Our target was translocator protein, with this sequence: MSDYMKIAGAIFLPNLGGFASSMAQGPEKMAWYDTLKKPWWTPPKKAFAPVWTSLYAAMGYSSYLVWKDGGGFEGDAMVPLATYGASLALNWAWTPVFFGLHKMGLSVTIILAYSGMTCVNMALFYPINRTASMLLLPLLGWLSLASSINIYTWLNNRETKKE

The starting design was a minibinder of 77 residues: DVMIELEYKLRRKKELRKLLKELIELAKRFIKLLSSGEDEPNEEEEKEAMELMKKMIKLMKKMIKIKEEEYEYPFFI

Predicted structure:
């Protein structure tokens, strides 16, 4: 298998999971979202797709670098990549929880856990490939913004979640 | 009338679930191929990997059409 195909696969797979997760969203869920009190610094809805496509590409390429420099799944990369995979599960769970179940408090727990696991991923990736670790910095930046929005929205809409 | 609309929504949900299961199975085959492949180029592996990716993209396009009006990539808030 060529490195080009492995890179393409590594980038494609996080996006595929994000796509599957997005099936929990739809026009009715978006109408519900529009009723929520949100902070003024919330990005436009149309910004989220290109941001996450870019972040998933960075994450995927980061995972490829760790796999390559860490000796594949049977080498030093196994634990870092398993942790990365677990973090992807948290990432993909957020949309069904927030939009599908309307459980804003649980979604805050998920995004904070994902943020913590991203820090763990950076620490585990760094000794294997420093660039792979640094590629996760934009994700941390975005997660800081997203967490602030999720927490604000949770705290300011608790009395309306019964609907 | 309400029952007709409900039945239509149920059929669409069933089809999306079926396609999602199919997508997951293709994804499992793709992951196995990537993780078991050798570092050297292999024409058979490259062709299989490309074919799987094309099939998954085709399924994704079909699922988008069934999802109806607006599809937006997942929000992270």
């Amino acid at each position: 298998m060529s490195d080009y195909m492995k890179i393409a696969g590594a980038i494609f797979l996080p996006n595929l999971g994000g796509f599957a997760s997005s099936m929990a969203q739809g026009p009715e869920k978006m109408a519900w979202y529009d009723t929520l009190k949100k902070p003024w610094w919330t990005p436009p809805k149309k910004a989220f797709a290109p941001v996450w496509t870019s972040l998933y590409a960075a994450m995927g390429y980061s995972s490829y670098l760790v796999w390559k420099d860490g000796g594949g799944f049977e080498g030093d990369a196994m634990v870092p990549l398993a942790t990365y995979g677990a973090s992807l599960a948290l990432n993909w769970a957020w949309t069904p929880v927030f939009f599908g179940l309307h459980k804003m408090g649980l979604s805050v727990t998920i995004i904070l856990a994902y943020s913590g696991m991203t820090c763990v991923n950076m620490a585990l990736f760094y000794p294997i490939n420093r660039t792979a670790s640094m590629l996760l910095l934009p994700l941390l930046g975005w997660l800081s913004l997203a967490s602030s929005i999720n927490i604000y929205t949770w705290l300011n809409n608790r009395e309306t979640k019964k609907e | 009338d309400v029952m007709i609309e409900l039945e239509y929504k149920l059929r669409r949900k069933k089809e999306l679930r079926k396609l999602l299961k199919e997508l997951i199975e293709l994804a499992k085959r793709f992951i196995k191929l990537l993780s078991s492949g050798e570092d050297e180029p292999n024409e058979e592996e490259e062709k299989e990997a490309m074919e799987l990716m094309k099939k998954m993209i085709k399924l994704m396009k079909k699922m988008i059409k069934i999802k109806e009006e607006e599809y937006e990539y997942p929000f992270f808030i």

The site was a largely nonpolar helical surface near the target's N terminus. The binder laid two helices against target Met5, Phe12, Leu13, Leu16, Phe19 and Met23, and ended in a loop that I will call the tail. All the structures here were modeled, so please take every effect on binding as a prediction, not a measurement.

We began with L33V+Y71G+Y73G+F75Y, and computed binding went down sharply. Binder Tyr75 settled against target Gly18, Trp52 and Tyr56, whereas the phenylalanine had only grazed target Gln25. But the shorter binder Val33 scarcely reached target Met1, and the binder also lost a backbone hydrogen bond to that methionine and a salt bridge to target Lys6. Those losses, perhaps with added flexibility from the glycines, may have outweighed the new packing.

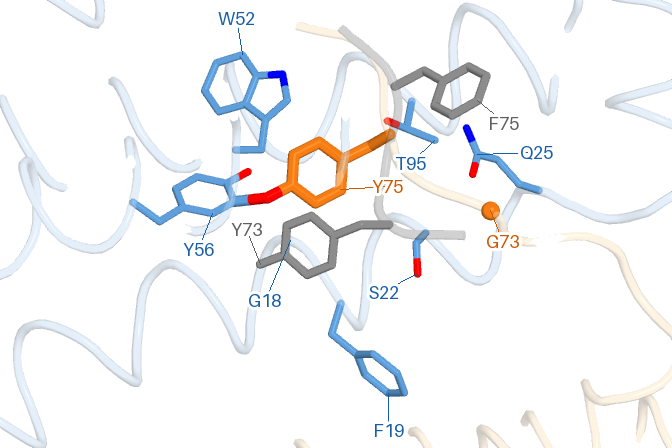
Binder mutations F75Y+Y73G near target Gly18, Gln25, Trp52 and Tyr56, with old side chains gray, new ones orange and target residues blue. The close-ups each come from a single predicted structure, whose polar contacts are dashed; the discussion ignores those that don't recur across predictions.

The variant M63Y+K67R+F75H was far inferior to the start by the score. Binder Met63 had rested on target Phe19 and Met23, and binder Lys67 had hydrogen-bonded to the target backbone at Met23 and Gln25. Bulkier replacements might have disturbed that fit, but the variant could not be placed reliably, so there were no new contacts to inspect.

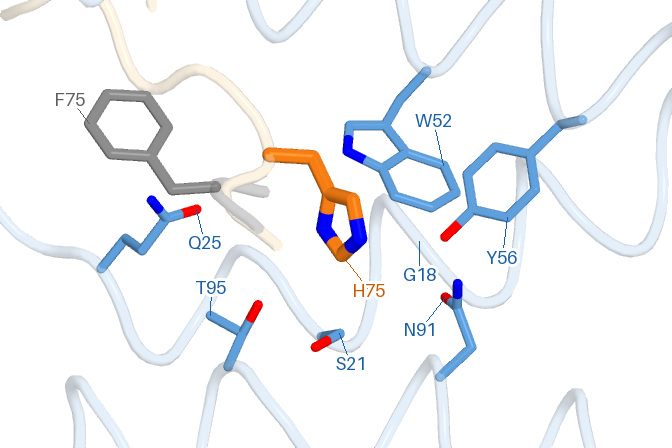
Binder mutation F75H, shown with target residues including Gly18, Gln25 and Trp52.

With L34W+E38L+F76Y+I77Q, computed binding went up. Binder Leu34 had touched target Met1 and Gly9. The broader tryptophan also covered target Lys6, Ala10 and Leu13 and hydrogen-bonded to the backbone of target Met5. Glycine and alanine leave room on a helix surface, which plausibly suited a large ring. Binder Leu38 lay against target Lys6 and Trp67, where the glutamate had made a backbone hydrogen bond to target Met1.

The pose shifted, the salt bridge to target Lys6 disappeared, and neither new tail residue found a steady partner. That suggested positions 34 and 38 as the source of the gain, though neither was tested alone. This variant became the parent sequence, the design on which further mutations were made.

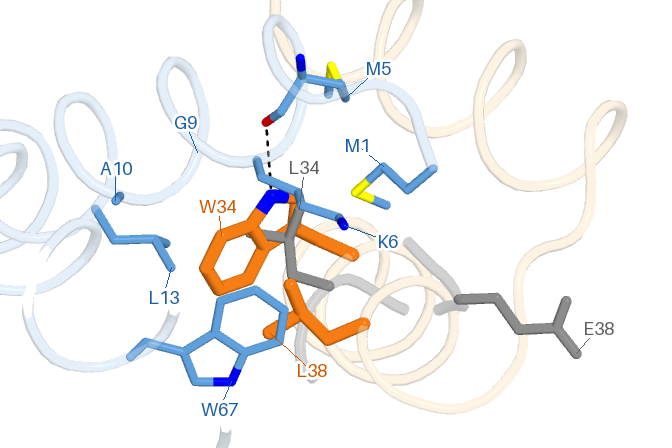
Binder mutations L34W+E38L beside target Met5, Lys6, Gly9, Ala10, Leu13 and Trp67.

Next came K13Y+F30L+L38F+E46D, which sent computed binding down steeply. Binder Phe30 had spanned target Met5, Phe12 and Leu13, and leucine held none of them. In a shifted pose, binder Trp34 lost its hydrogen bond and its contact with target Leu13. Binder Phe38 met target Trp67, Gly71 and Gly72, binder Asp46 kept the glutamate's contacts, and binder Tyr13 had no stable partner. The lost packing around positions 30 and 34 seemed the likeliest cost.

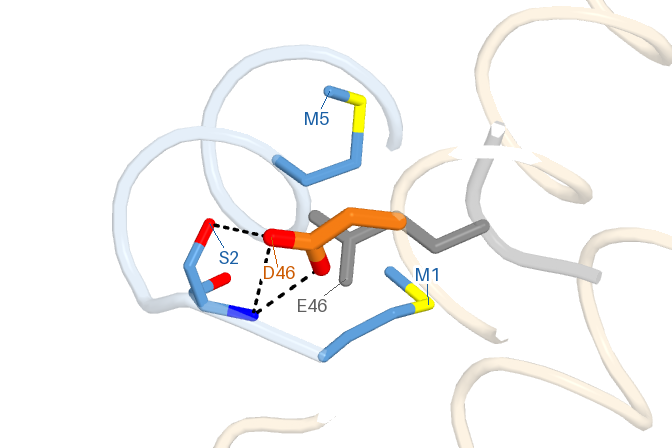
Binder mutation E46D with target Met1, Ser2 and Met5.

L38R+E46L+E70I+P74A proved much inferior to the parent sequence by the score. No dependable pose emerged, leaving only the old contacts to reason from. Binder Glu46 had hydrogen-bonded to target Ser2, which a leucine side chain cannot do, and arginine at binder position 38 could have brought a positive charge close to target Lys6.

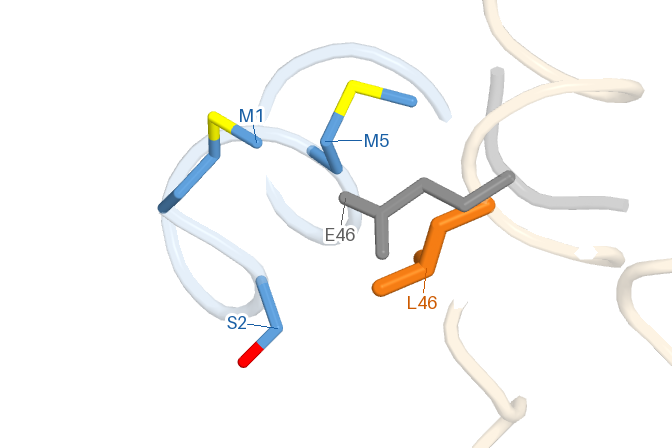
Binder mutation E46L next to target Met1, Ser2 and Met5.

After L33Y+A49S+Y71V, computed binding was essentially unchanged, and the parent sequence stayed. Binder positions 33 and 49 only brushed the target before and after. Valine gave up the contacts of binder Tyr71 with target Pro27 and Met30, which suggested that they mattered little in this design.

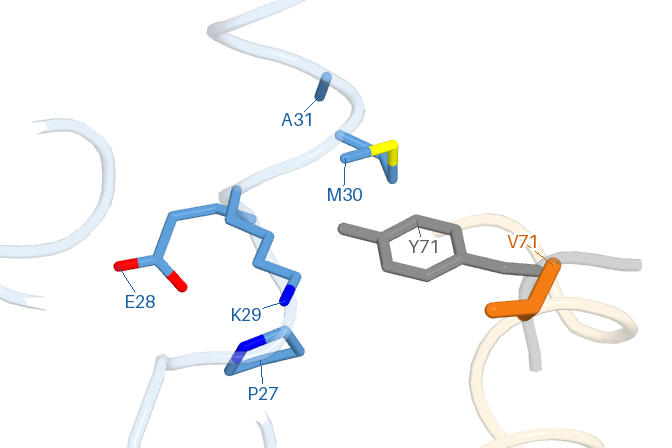
Binder mutation Y71V and the target stretch from Pro27 to Ala31.

The combination E40S+K67L+F75Y was superior by the score and became the parent sequence. Binder Leu67 gave up the lysine's hydrogen bond to the target backbone, but kept target Met23 and added Pro27, both good company for a nonpolar side chain. Binder position 75, previously unengaged, now sat against target Phe19, Met23 and Ala49, while position 40 remained without a partner. Elsewhere, binder Lys13 gained a salt bridge to target Glu28. Notice that F75Y had also appeared in our first variant, with different partners and the opposite result, so its value probably depended on context.

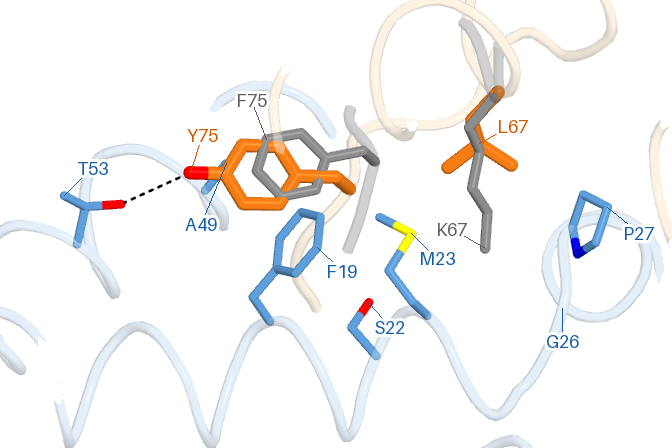
Binder mutations F75Y+K67L among target Phe19, Met23, Pro27 and Ala49.

L59I+L67A+Y73P+Y75F left computed binding about level and was not kept. Binder Ala67 hardly reached target Met23, binder Pro73 lost the tyrosine's contact with target Met30, and position 59 stayed out of the interface. Binder Phe75, however, picked up target Met30 and made a hydrogen bond through its backbone to target Ser22. Either the rearranged tail compensated, or the lost contacts had been worth little.

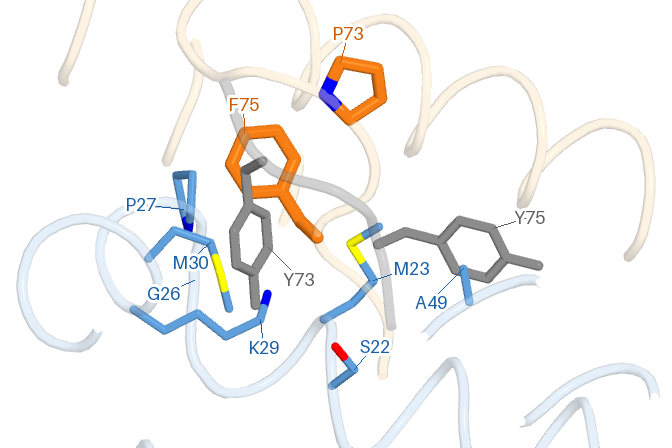
Binder mutations Y75F+Y73P with target Ser22, Met23, Pro27 and Met30.

For L20F+A27N+L33N+Y76T, computed binding went down a long way. Binder Leu20 had fitted against target Ala20, Met23 and Ala24, binder Ala27 against target Leu16, and binder Tyr76 against target Ala49. Crowding at position 20 or a polar amide facing target Leu16 could have been responsible, but the variant's placement was too uncertain to tell.

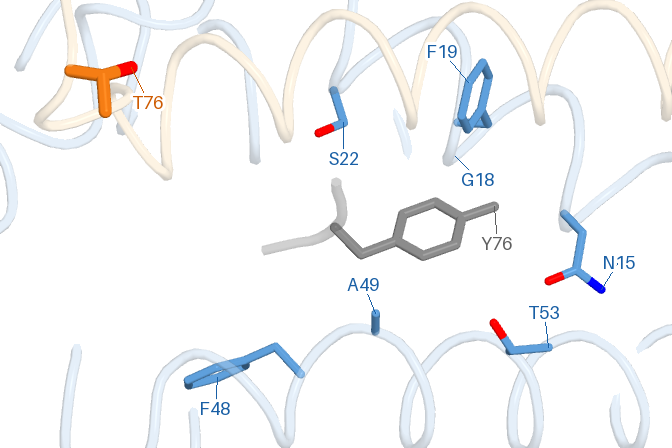
Binder mutation Y76T, with the variant laid onto the parent's pose, near target Phe19, Ser22, Phe48 and Ala49.

Then came S35F+E70L+Y73N+Y75V, and computed binding went up. Where binder Ser35 had made no lasting contact, phenylalanine reached target Leu13 and Phe73, extending the nonpolar patch beside binder Trp34. In the tail, Val75 left the tyrosine's partners for target Met30, Tyr33, Lys45 and Phe99, and binder Asn73 exchanged packing on target Met30 for a hydrogen bond from its backbone to target Lys45. Binder Leu70 merely skimmed target Pro27. Either end of the interface may have contributed, and all four mutations passed into the parent sequence.

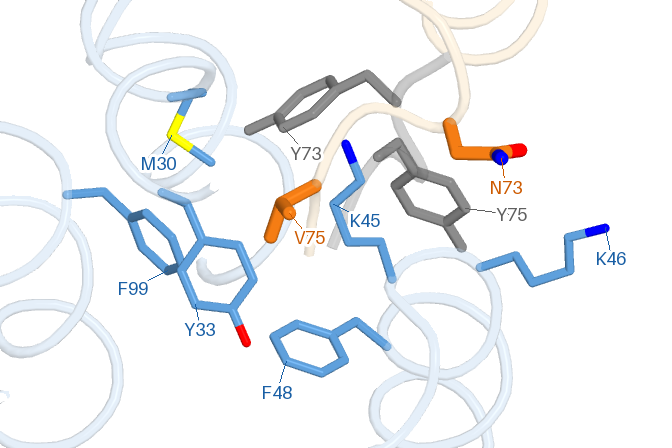
Binder mutations Y75V+Y73N, with the old binder laid onto the new pose, beside target Met30, Tyr33, Lys45 and Phe99.

By the score, L16W+F30L+L33M+M60I was far inferior. It gave no trustworthy pose. In the parent sequence, binder Phe30 and Met60 had both touched target Phe12, with the methionine also reaching target Phe19, while binder positions 16 and 33 had been marginal. Removing the ring again, or swapping a flexible methionine for a branched isoleucine, may have spoiled that central packing.

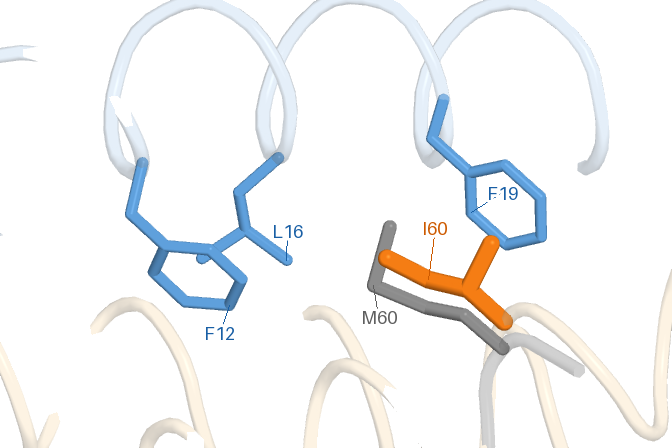
Binder mutation M60I, with the variant superposed on the parent's pose, by target Phe12, Leu16 and Phe19.

F30M+G37R+E46T also took computed binding down heavily, and its position on the target was unresolved. Methionine at binder position 30 lacked the flat face that had covered target Met5, Phe12 and Leu13, and threonine at 46 may have been too short to reach target Ser2. An effect of the new charge at binder position 37 could not be excluded.

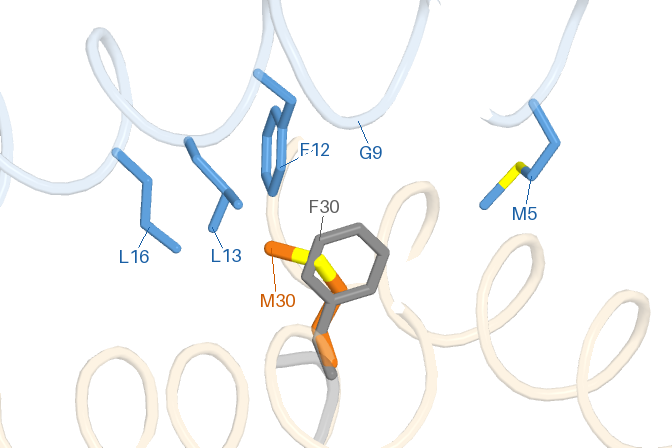
Binder mutation F30M, with the variant laid onto the parent's pose, among target Met5, Gly9, Phe12, Leu13 and Leu16.

The variant P41L+M56L+Q77H came out greatly inferior by the score. Binder Gln77, unengaged when first introduced, had by now come to rest on target Phe19, hydrogen-bonding to target Thr53 and, through its backbone, to target Ser22. Histidine kept none of this. Binder Leu56 preserved the methionine's contacts, and binder Leu41 lost only a faint touch on target Met1. The pose also moved, costing binder Leu20 and Trp34 some of their contacts, so the damage apparently extended beyond the tail.

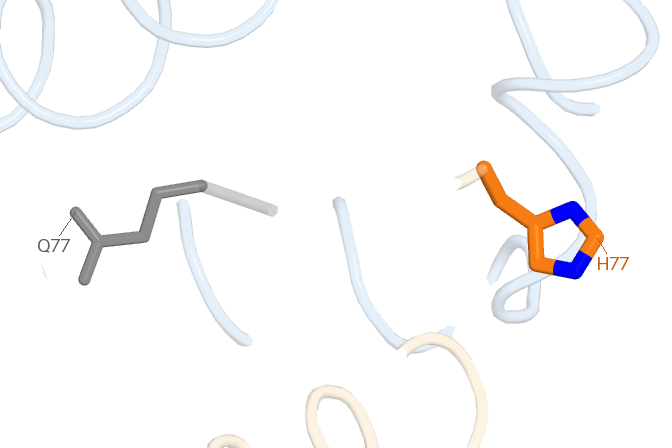
Binder mutation Q77H, with the old binder laid onto the new pose and no target residue near enough to draw.

With K13E+L23H+M56L+I57V, computed binding went down by a wide margin. The charge reversal at binder position 13 removed the salt bridge to target Glu28 and probably introduced repulsion. The more polar binder His23 kept target Phe19 but let go of Leu16, and binder Phe30 exchanged target Leu13 for Gly9. Binder positions 56 and 57 retained their partners, making them less likely culprits.

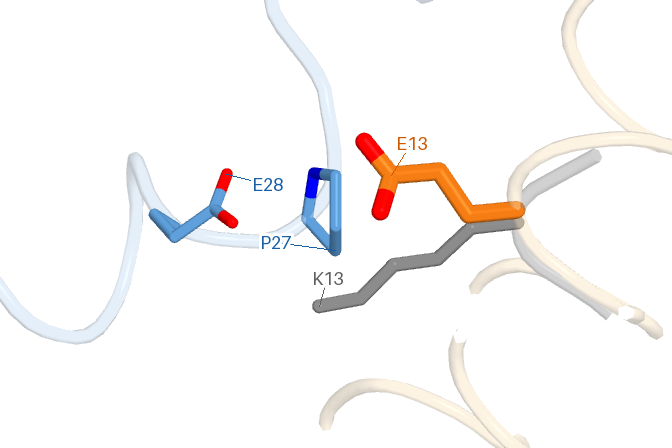
Binder mutation K13E with target Pro27 and Glu28.

L20K+L23F+I57V+L70Y was inferior to the parent sequence by the score. Binder Lys20 hydrogen-bonded to the backbone of target Met23, but lost the leucine's packing on target Ala20 and Ala24. Binder Phe23 added target Ala20, binder Tyr70 leaned on target Pro27, and binder Val57 stayed on target Phe12. With so many contacts kept or gained, the cause was unclear, though a charge on this nonpolar patch may have been costly.

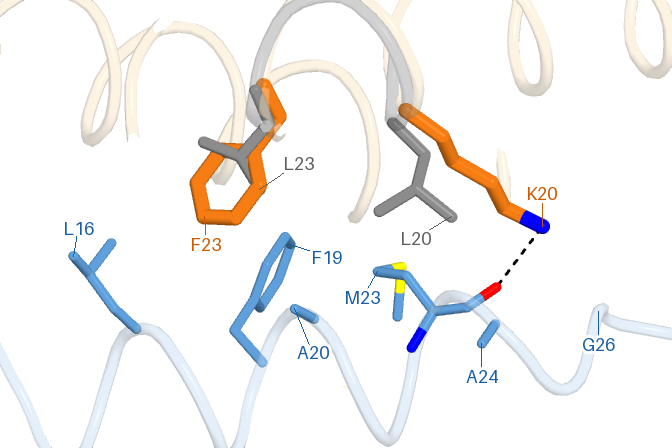
Binder mutations L20K+L23F alongside target Leu16, Phe19, Ala20, Met23 and Ala24.

Under L23A+M56I+V75L+Y76F, computed binding went down. Binder Ala23 no longer reached target Leu16 or Phe19, and binder Ile56 also lost target Leu16. Binder Leu75 left the valine's niche and only grazed target Ser22 and Met23, while binder Phe76 kept just target Ala49. The salt bridge to target Glu28 went too, so the decline probably reflected a generally thinner interface.

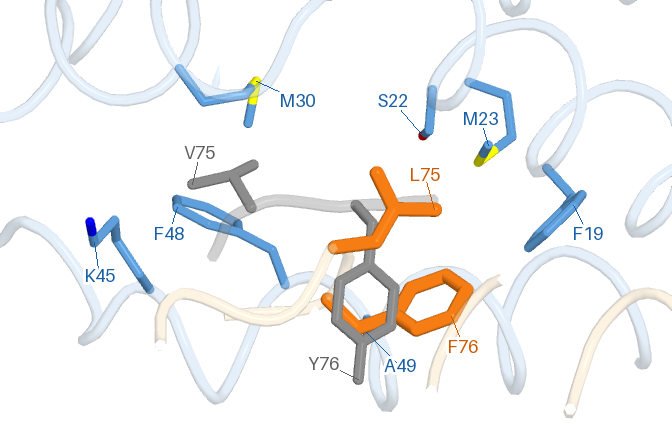
Binder mutations Y76F+V75L with target Ser22, Met23, Met30, Lys45 and Ala49.

The best design overall therefore carried L34W+S35F+E38L+E40S+K67L+E70L+Y73N+F75V+F76Y+I77Q. It was far superior to the start by the score, and its interface was predicted with confidence.

Its sequence was: DVMIELEYKLRRKKELRKLLKELIELAKRFIKLWFSGLDSPNEEEEKEAMELMKKMIKLMKKMIKILEELYENPVYQ

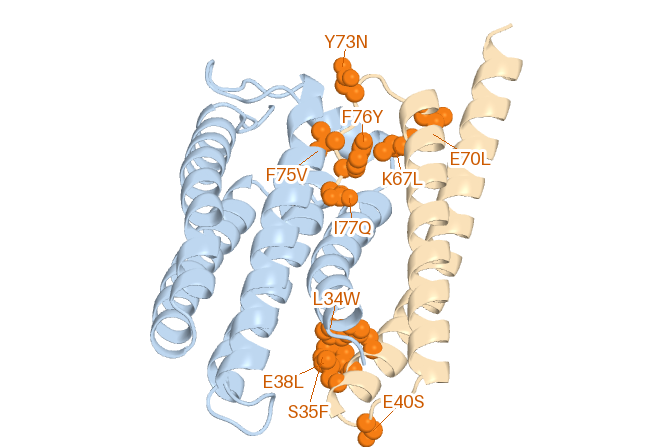
The whole final complex, with the target pale blue, the binder pale orange, and side chains that differ from the start as orange spheres.

So what did this target want? Remembering that the mutations always came in groups, the predictions favored a continuous nonpolar face on the binder. Its first helix offered leucines at 20, 23 and 38, phenylalanines at 30 and 35, and a tryptophan at 34 over target Gly9 and Ala10. Its second helix laid methionines at 50, 53, 56, 60 and 63 along the target from Met5 to Met23. In its tail, a compact Val75 occupied the niche by target Tyr33 and Phe99, and Tyr76 covered target Met23 and Ala49.

Around that face, the predictions favored matched polar groups: binder Glu46 for target Ser2, binder Lys13 for target Glu28, and binder Gln77 for target Thr53. They tolerated some change at binder positions 33, 49, 59, 67 and 71. They disfavored variants that removed the ring at 30, shrank Leu23, replaced those polar partners, or put charged or polar side chains into the binder's nonpolar face at 20, 23 or 27.